Designing a minibinder against the Spo0B domain-containing protein of Amphibacillus

The starting binder covers a helical surface of its target, the Spo0B domain-containing protein from Amphibacillus, where leucines, methionines and alanines lie among polar residues. All structures and outcomes here are computed predictions, not assay results.

Target: MDEKEIVNLLRHYRHDWSNDLQVIMGYAQMGKLDKVQQKSAEVAERLMREQQFQNMDLPATILKLMRLNNLETGIRWEPVIEIVEPPIINDHQLAHLVESVHQIISKYLMNSMLYHGTIKFQQFKKQPFRLILEINQALKDLTVLIDELTATDYRIQIVSAQEERLVVVWEAD

Starting binder, 76 residues: SAERNRKLLQVLADLRAIRQSKTLSDAEKKAEVFIVLGRLAYLMPEGNRDFARSLIAYAFRENGRSLDGVDAVVDN

Folding the sequences together gives this model.
């Protein structure tokens, strides 16, 4: 993948900031200063989180996640970055893991629903790297989904599996 | 960057101060908000100086201000 392809993928990942700004300007024109403050805080938080994502030193994983989010697979993953030191992880192996888990979960989506999940990349001091995926929406055939996740060679841990909540964790080592 | 994050937090602090002001009229608050929103627009990933300048120039015109200081505000 050449540099222009990478730049184009990063551009497609970007949130539509022009629409957010137009909403804020509309509130400002109406004199709704509490709404201006609230919406501006939401935008600032997303901007700071996007910087953390772009600074994550896992380029293969970043590109994989952007491709999965760009495909119409029914799940949009919001990245959460909790990395306080350089991650101790094989980047290409992590990218493959992310894709594998995504593809398994995608088979258990209910029809006509757009799913939103979080994908957390965590590296604390003197701790193994962790990948944490969370969906707070109902999935079909949850028991079968869990069996398929645990049948992989990745040793995925099911932290929560309830009617409208799935939390899975993978820990390096 | 840490500098961009500090500027984003300053934008939020400035919006809070404008909202809480007991000395600014509603028209003055609106103009100050648009100046601060110009700064926010410049911090966005598409960081378009011309667009940010247009927002700040709009706020200057709404308050009857000369546009002579607009570029200094945009670049700060």
């Amino acid at each position: 993948m050449d540099e222009k392809e990478i730049v184009n993928l990063l551009r497609h990942y970007r949130h539509d900031w022009s629409n957010d700004l137009q909403v804020i300007m509309g509130y400002a024109q109406m004199g709704k200063l509490d709404k201006v403050q609230q919406k501006s805080a939401e935008v600032a938080e997303r901007l700071m989180r996007e910087q953390q994502f772009q600074n994550m030193d896992l380029p293969a994983t970043i590109l994989k996640l952007m491709r999965l989010n760009n495909l119409e697979t029914g799940i949009r993953w919001e990245p959460v970055i909790e990395i306080v030191e350089p991650p101790i992880i094989n980047d290409h192996q992590l990218a493959h893991l992310v894709e594998s888990v995504h593809q398994i979960i995608s088979k258990y989506l209910m029809n006509s629903m757009l799913y939103h999940g979080t994908i957390k990349f965590q590296q604390f001091k003197k701790q193994p790297f962790r990948l944490i995926l969370e969906i707070n929406q109902a999935l079909k055939d949850l028991t079968v989904l869990i069996d398929e996740l645990t049948a992989t060679d990745y040793r995925i841990q099911i932290v929560s599996a309830q009617e409208e909540r799935l939390v899975v964790v993978w820990e390096a080592d | 960057s840490a500098e961009r994050n500090r500027k984003l937090l300053q934008v939020l602090a400035d919006l809070r101060a404008i909202r809480q002001s007991k000395t600014l009229s509603d028209a003055e608050k609106k103009a100050e908000v648009f100046i601060v929103l110009g700064r926010l627009a410049y911090l966005m990933p598409e960081g378009n100086r011309d667009f940010a300048r247009s927002l700040i120039a709009y706020a200057f015109r709404e308050n009857g201000r000369s546009l002579d200081g607009v570029d200094a505000v945009v670049d700060n």

Each trial alters the incumbent, the best design so far. Target residues are always introduced as such; all others belong to the binder.

1. Problem: Is L9M+L37A+L40F favourable for binding? Solution: No, it is predicted to be unfavourable. M9 still meets target M48 and F40 settles against target I24 and S40, but A37 only grazes target I24 and M25, where leucine packed. That loss may outweigh the gain.

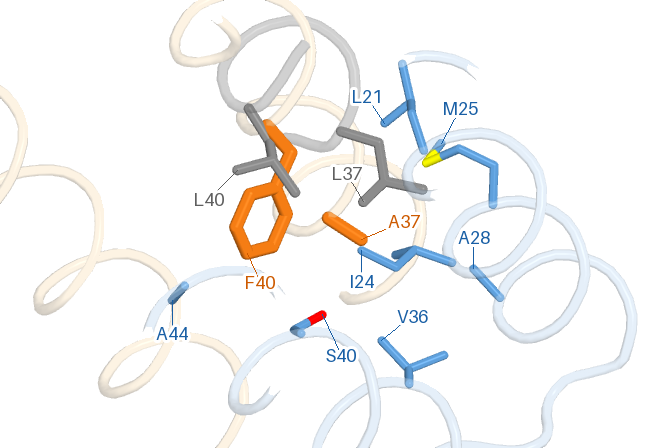
L37A+L40F near target I24, M25 and S40, with old side chains gray, new ones orange and target residues blue. Only one of the repeated predictions is pictured each time, with dashes for its possible hydrogen bonds; the text follows the consensus of the predictions, so the two can differ.

2. Problem: What does R4K+S54W+Y58F do to affinity? Solution: It raises predicted affinity, and the changes are kept. K4 loses a hydrogen bond to the backbone of target L47, but two idle positions on helix 2 engage: W54 covers target F53, Q54, D57 and P59, and F58 covers target P59, A60 and L63. Burying these rings probably helps. In this pose, F51 and L55 also leave target L21 and M25 for the newly covered region.

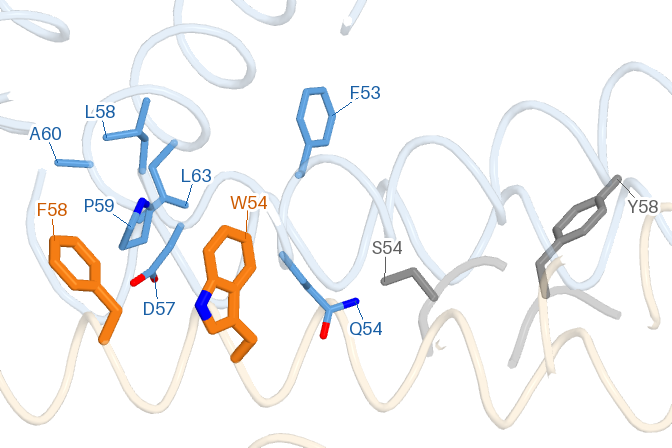
S54W+Y58F near target F53, P59 and L63, with the old binder laid onto the new pose.

3. Problem: What is the expected effect of K29F+F51R+A52K? Solution: It is expected to diminish binding greatly. No reliable pose emerges, so contacts cannot explain why. One possibility is that charged arginine suits poorly the place F51 held among target Y13, F53, I62 and M66.

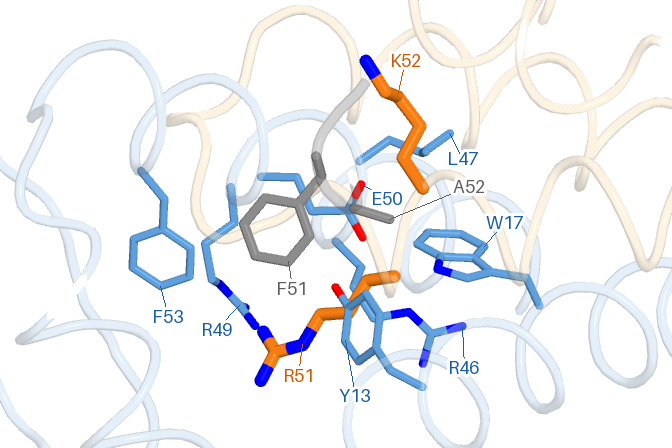
F51R+A52K laid onto the earlier pose, near target Y13, E50 and F53.

4. Problem: Does S1Q+L9I+L12S give better affinity than the incumbent has? Solution: No, modelled affinity is far poorer. On helix 1, I9 keeps target M48, but small, polar S12 scarcely reaches target A41 and A44, which leucine covered. Q1 also loses the backbone hydrogen bond to target Q51, so either loss could contribute.

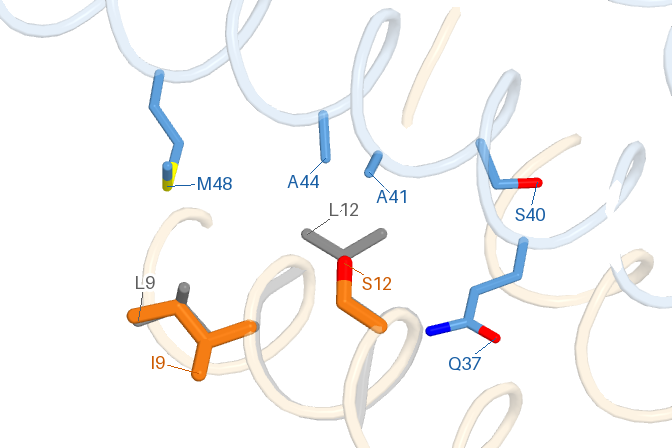
L12S+L9I near target A41, A44 and M48.

5. Problem: Does L12K+A52I+I56L weaken or strengthen the grip? Solution: Neither; the predicted grip is essentially unchanged, and the incumbent stays. K12 lies against target A41 and A44 and forms a salt bridge with target E45, suggesting that its long carbon chain can stand in for leucine. I52 adds target L10 and Y13, while L56 keeps target L10.

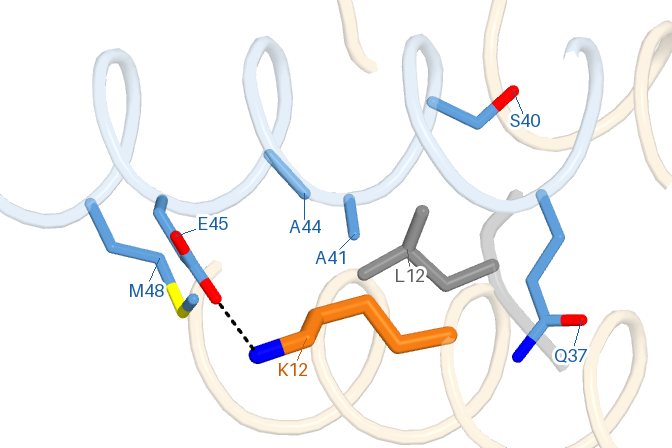
L12K near target A41, A44 and E45.

6. Problem: Would S1P+F58Q+E62L favour binding? Solution: No, it is computed to be unfavourable. Q58 keeps target P59 but gives up target A60 and L63. P1 and L62 exchange hydrogen bonds, to target Q51 and H92 respectively, for packing that apparently does not compensate.

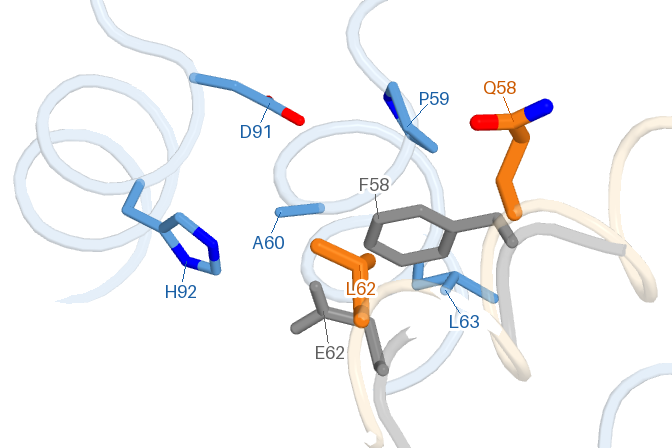
F58Q+E62L near target P59, A60, L63 and H92.

7. Problem: How does N48A+F51Y+L55M affect affinity? Solution: It lowers predicted affinity. A48 loses target R14 and W17. Y51 and M55 return to target L21 and M25, the starting partners of these positions, which suggests that helix 2 has slipped from the patch around target F53 and L63.

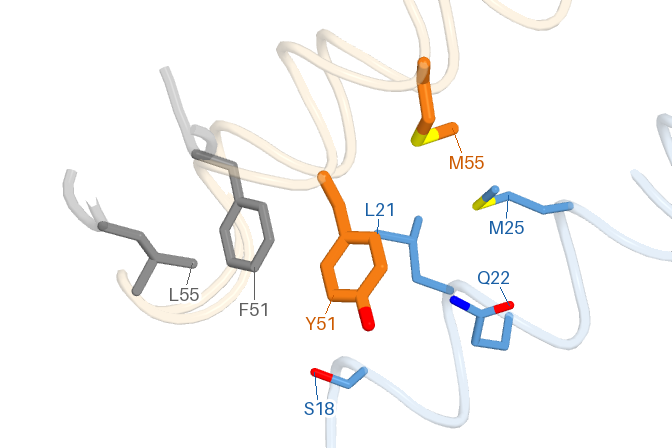
F51Y+L55M near target L21 and M25, with the old binder laid onto the new pose.

8. Problem: What should we expect of F51Y+L55Y? Solution: It is expected to diminish binding. Y55 finds target L10, I62, L63 and M66, but Y51 trades its largely nonpolar surroundings for target Q54 alone. The added hydroxyl may be hard to accommodate where phenylalanine sat.

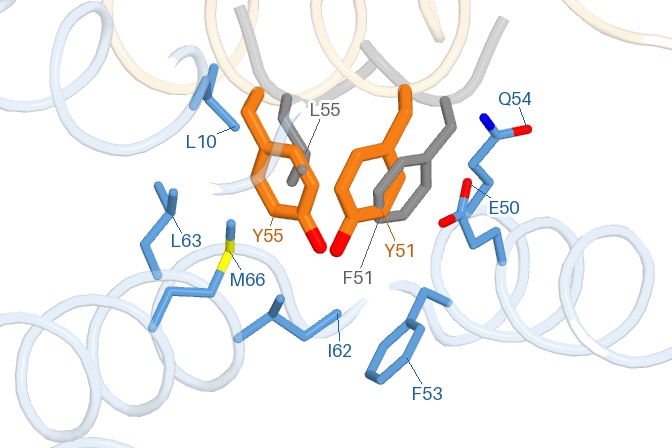
L55Y+F51Y near target L10, Q54 and M66.

9. Problem: Does F34T+N48Q improve on the incumbent's affinity? Solution: Yes, predicted affinity is better, and both changes carry forward. T34 releases target M25, A28 and Q29, while Q48 keeps target W17 but loses the hydrogen bond to target R14. These losses do not explain the gain, though a new hydrogen bond from W54 to target D57 may contribute.

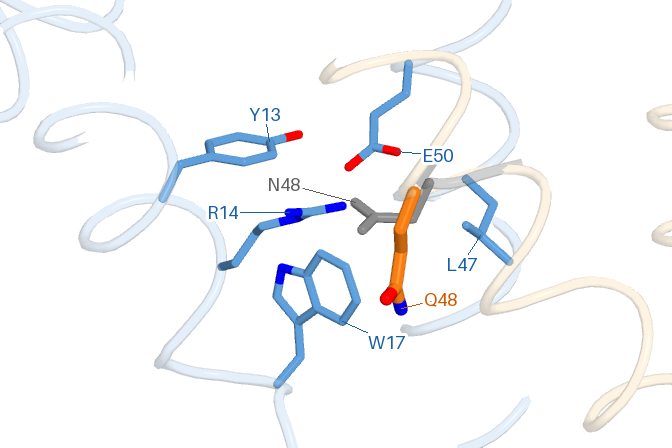
N48Q near target R14 and W17.

10. Problem: Does R49M+F51L+F60E tighten or loosen the grip? Solution: It loosens the modelled grip. L51 retains target Y13 and E50 but drops target L10, F53 and Q54, plausibly because leucine spans less than the ring. E60 loses target E3, whose like charge may repel it. Position 49 stays out of contact.

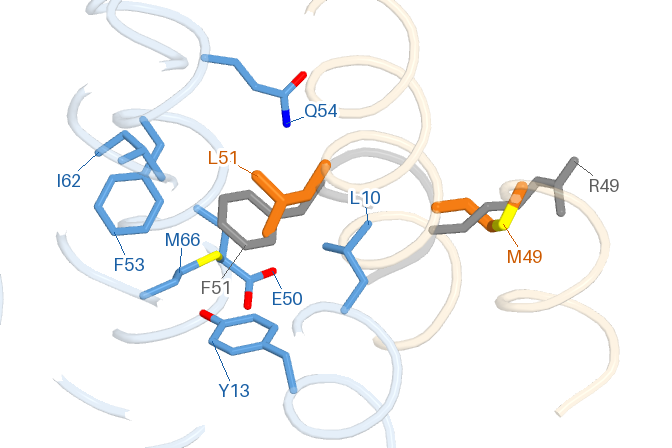
F51L+R49M near target Y13, E50 and F53.

11. Problem: Is A52G+W54Q+E62L a favourable set of changes? Solution: No, the prediction is unfavourable. None of the new residues holds the target, and the pose shifts. Gone are the broad tryptophan contact around target F53 and P59 and the hydrogen bonds to target D57 and H92. Glycine may also loosen the helix.

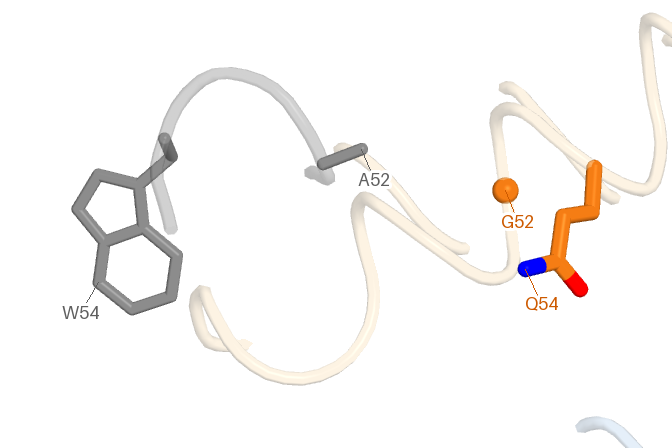
W54Q+A52G, with the old binder laid onto the new pose and no target residue near enough to draw.

12. Problem: What happens to affinity with G47A+D50S+A57V? Solution: Predicted affinity rises, and this becomes the incumbent. S50 hydrogen-bonds to target Q54, which aspartate only brushed. A47 remains marginal at target L47 and E50, and V57 makes no lasting contact. The new bond may help, as may alanine's greater preference for a helix.

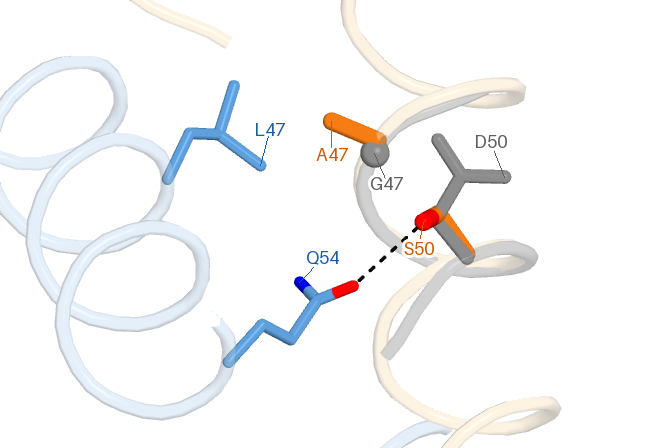
G47A+D50S near target L47 and Q54.

13. Problem: What effect should F51L+L55A+I56Y have? Solution: It is expected to diminish binding sharply. L51 loses target E50, F53 and M66, and A55 gives up the packing against target L10, P59 and L63. Y56 adds target I6 and V7, seemingly too little to offset shrinking two central side chains.

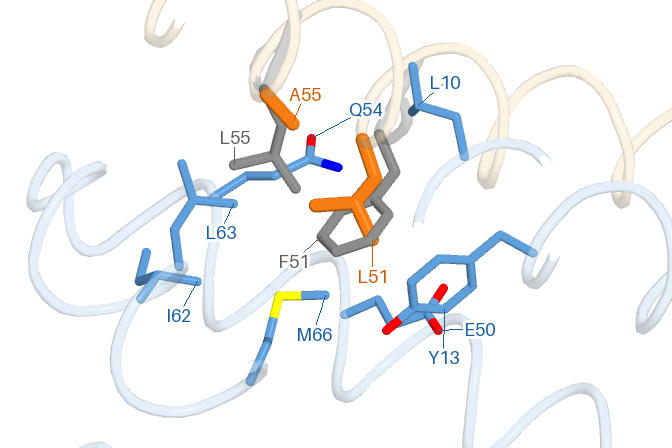
F51L+L55A near target L10, Y13, L63 and M66.

14. Problem: Does L37M+S50E bring better affinity than the incumbent's? Solution: No, computed affinity is poorer. M37 keeps target I24 and M25 but loses target V36, and E50 forfeits the hydrogen bond to target Q54. Like aspartate before it, glutamate hardly engages that residue.

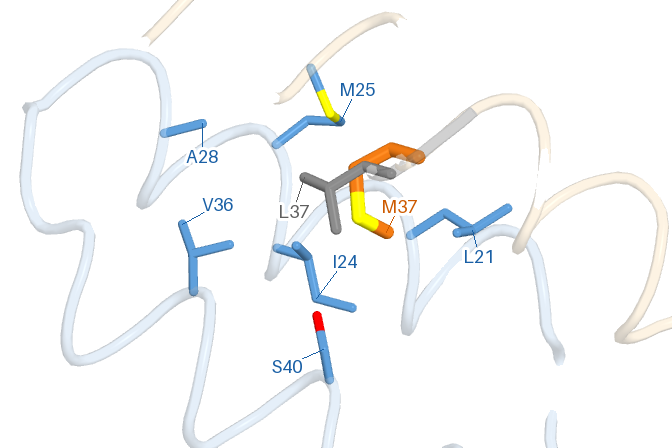
L37M near target I24, M25 and V36.

15. Problem: Is the grip weaker or stronger with E62D+V73P? Solution: It is predicted to be much weaker. D62 preserves the hydrogen bond to target H92, whereas P73 loses target V7. Proline lacks the backbone hydrogen that a helix uses, so distortion of helix 3 is a plausible cause.

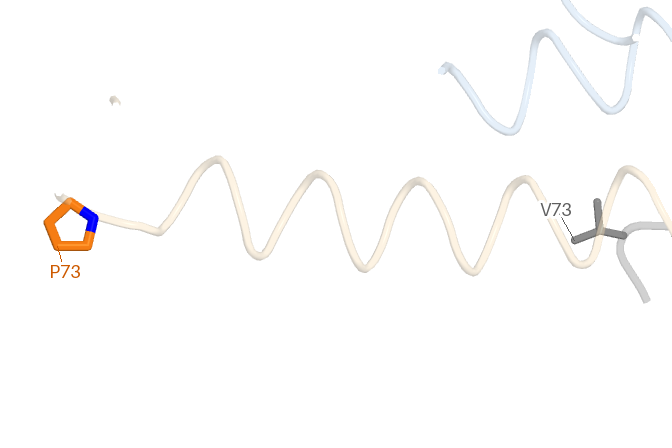
V73P, with the old binder laid onto the new pose and no target residue near enough to draw.

16. Problem: Could K29E+S50A+F58D be called favourable for binding? Solution: No, it is modelled as unfavourable. E29 still rests on target L33, but A50 cannot make serine's hydrogen bond to target Q54. D58 loses target A60 and L63 and brings a negative charge near target D91, probably adding repulsion.

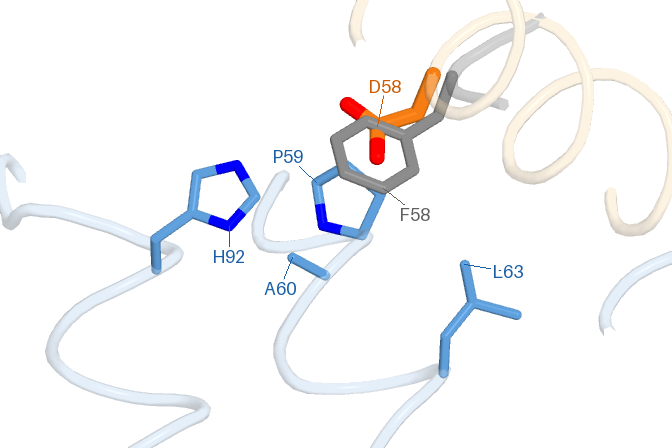
F58D near target P59, A60 and L63.

17. Problem: How is L40P+N76D expected to affect binding? Solution: Predicted binding diminishes greatly. At the chain's end, D76 gains a salt bridge with target R11. L40 only skimmed target I24 and S40, so the cost more likely comes from proline disturbing helix 2 than from losing that contact.

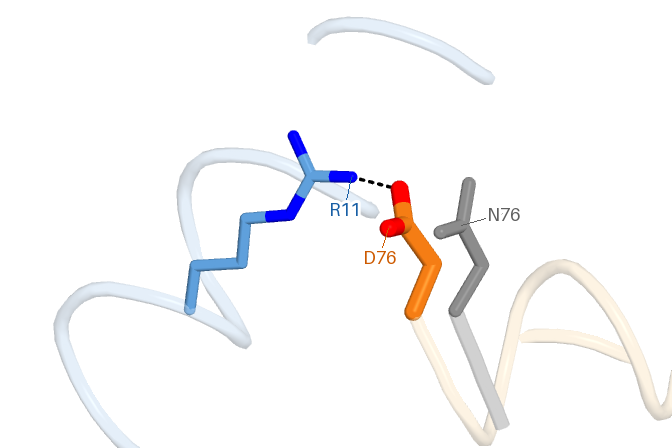
N76D near target R11.

18. Problem: Does L40I+F58P+E62K surpass the incumbent in affinity? Solution: No, predicted affinity is far poorer. I40 stays peripheral. P58 retains only target P59 and may bend helix 2, while K62 touches target H92 without glutamate's hydrogen bond.

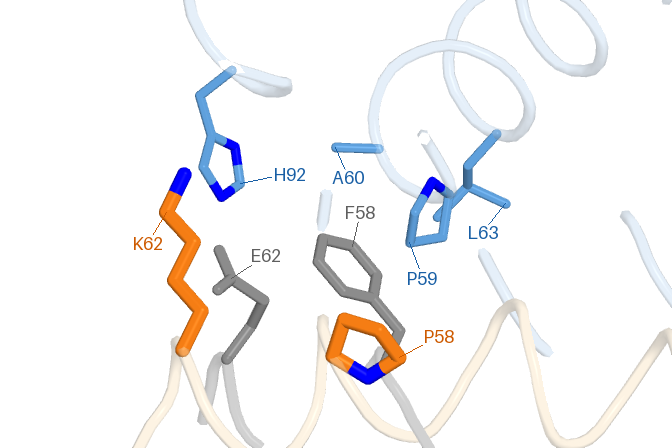
F58P+E62K near target P59, A60, L63 and H92.

The best design comes from trial 12 and is predicted to bind far better than the start, with a confidently modelled interface. It carries R4K+F34T+G47A+N48Q+D50S+S54W+A57V+Y58F.

Final binder: SAEKNRKLLQVLADLRAIRQSKTLSDAEKKAEVTIVLGRLAYLMPEAQRSFARWLIVFAFRENGRSLDGVDAVVDN

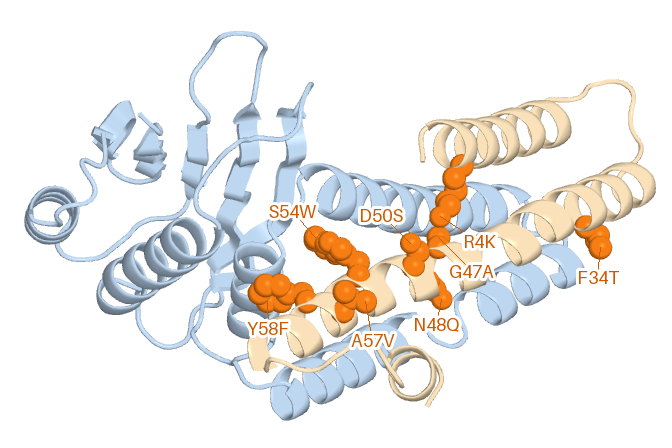
The whole final complex, target pale blue and binder pale orange, with side chains that differ from the start as orange spheres.

The predictions favor a broad hydrophobic face on helix 2: F51 against target Y13, F53 and M66, W54 around target D57 and P59, L55 against target L10 and L63, and F58 over target P59 and A60. Beside it, they favor hydrogen bonds from S50 to target Q54 and from E62 to target H92. Farther out, they favor leucine at 37, valine at 73, and a side chain at 12 long enough to cover target A41 and A44.

Since changes always came in groups, each preference is an inference. On that basis, the predictions favor avoiding proline within helices, smaller or more polar residues on the hydrophobic face, and negative charge at 58 near target D91.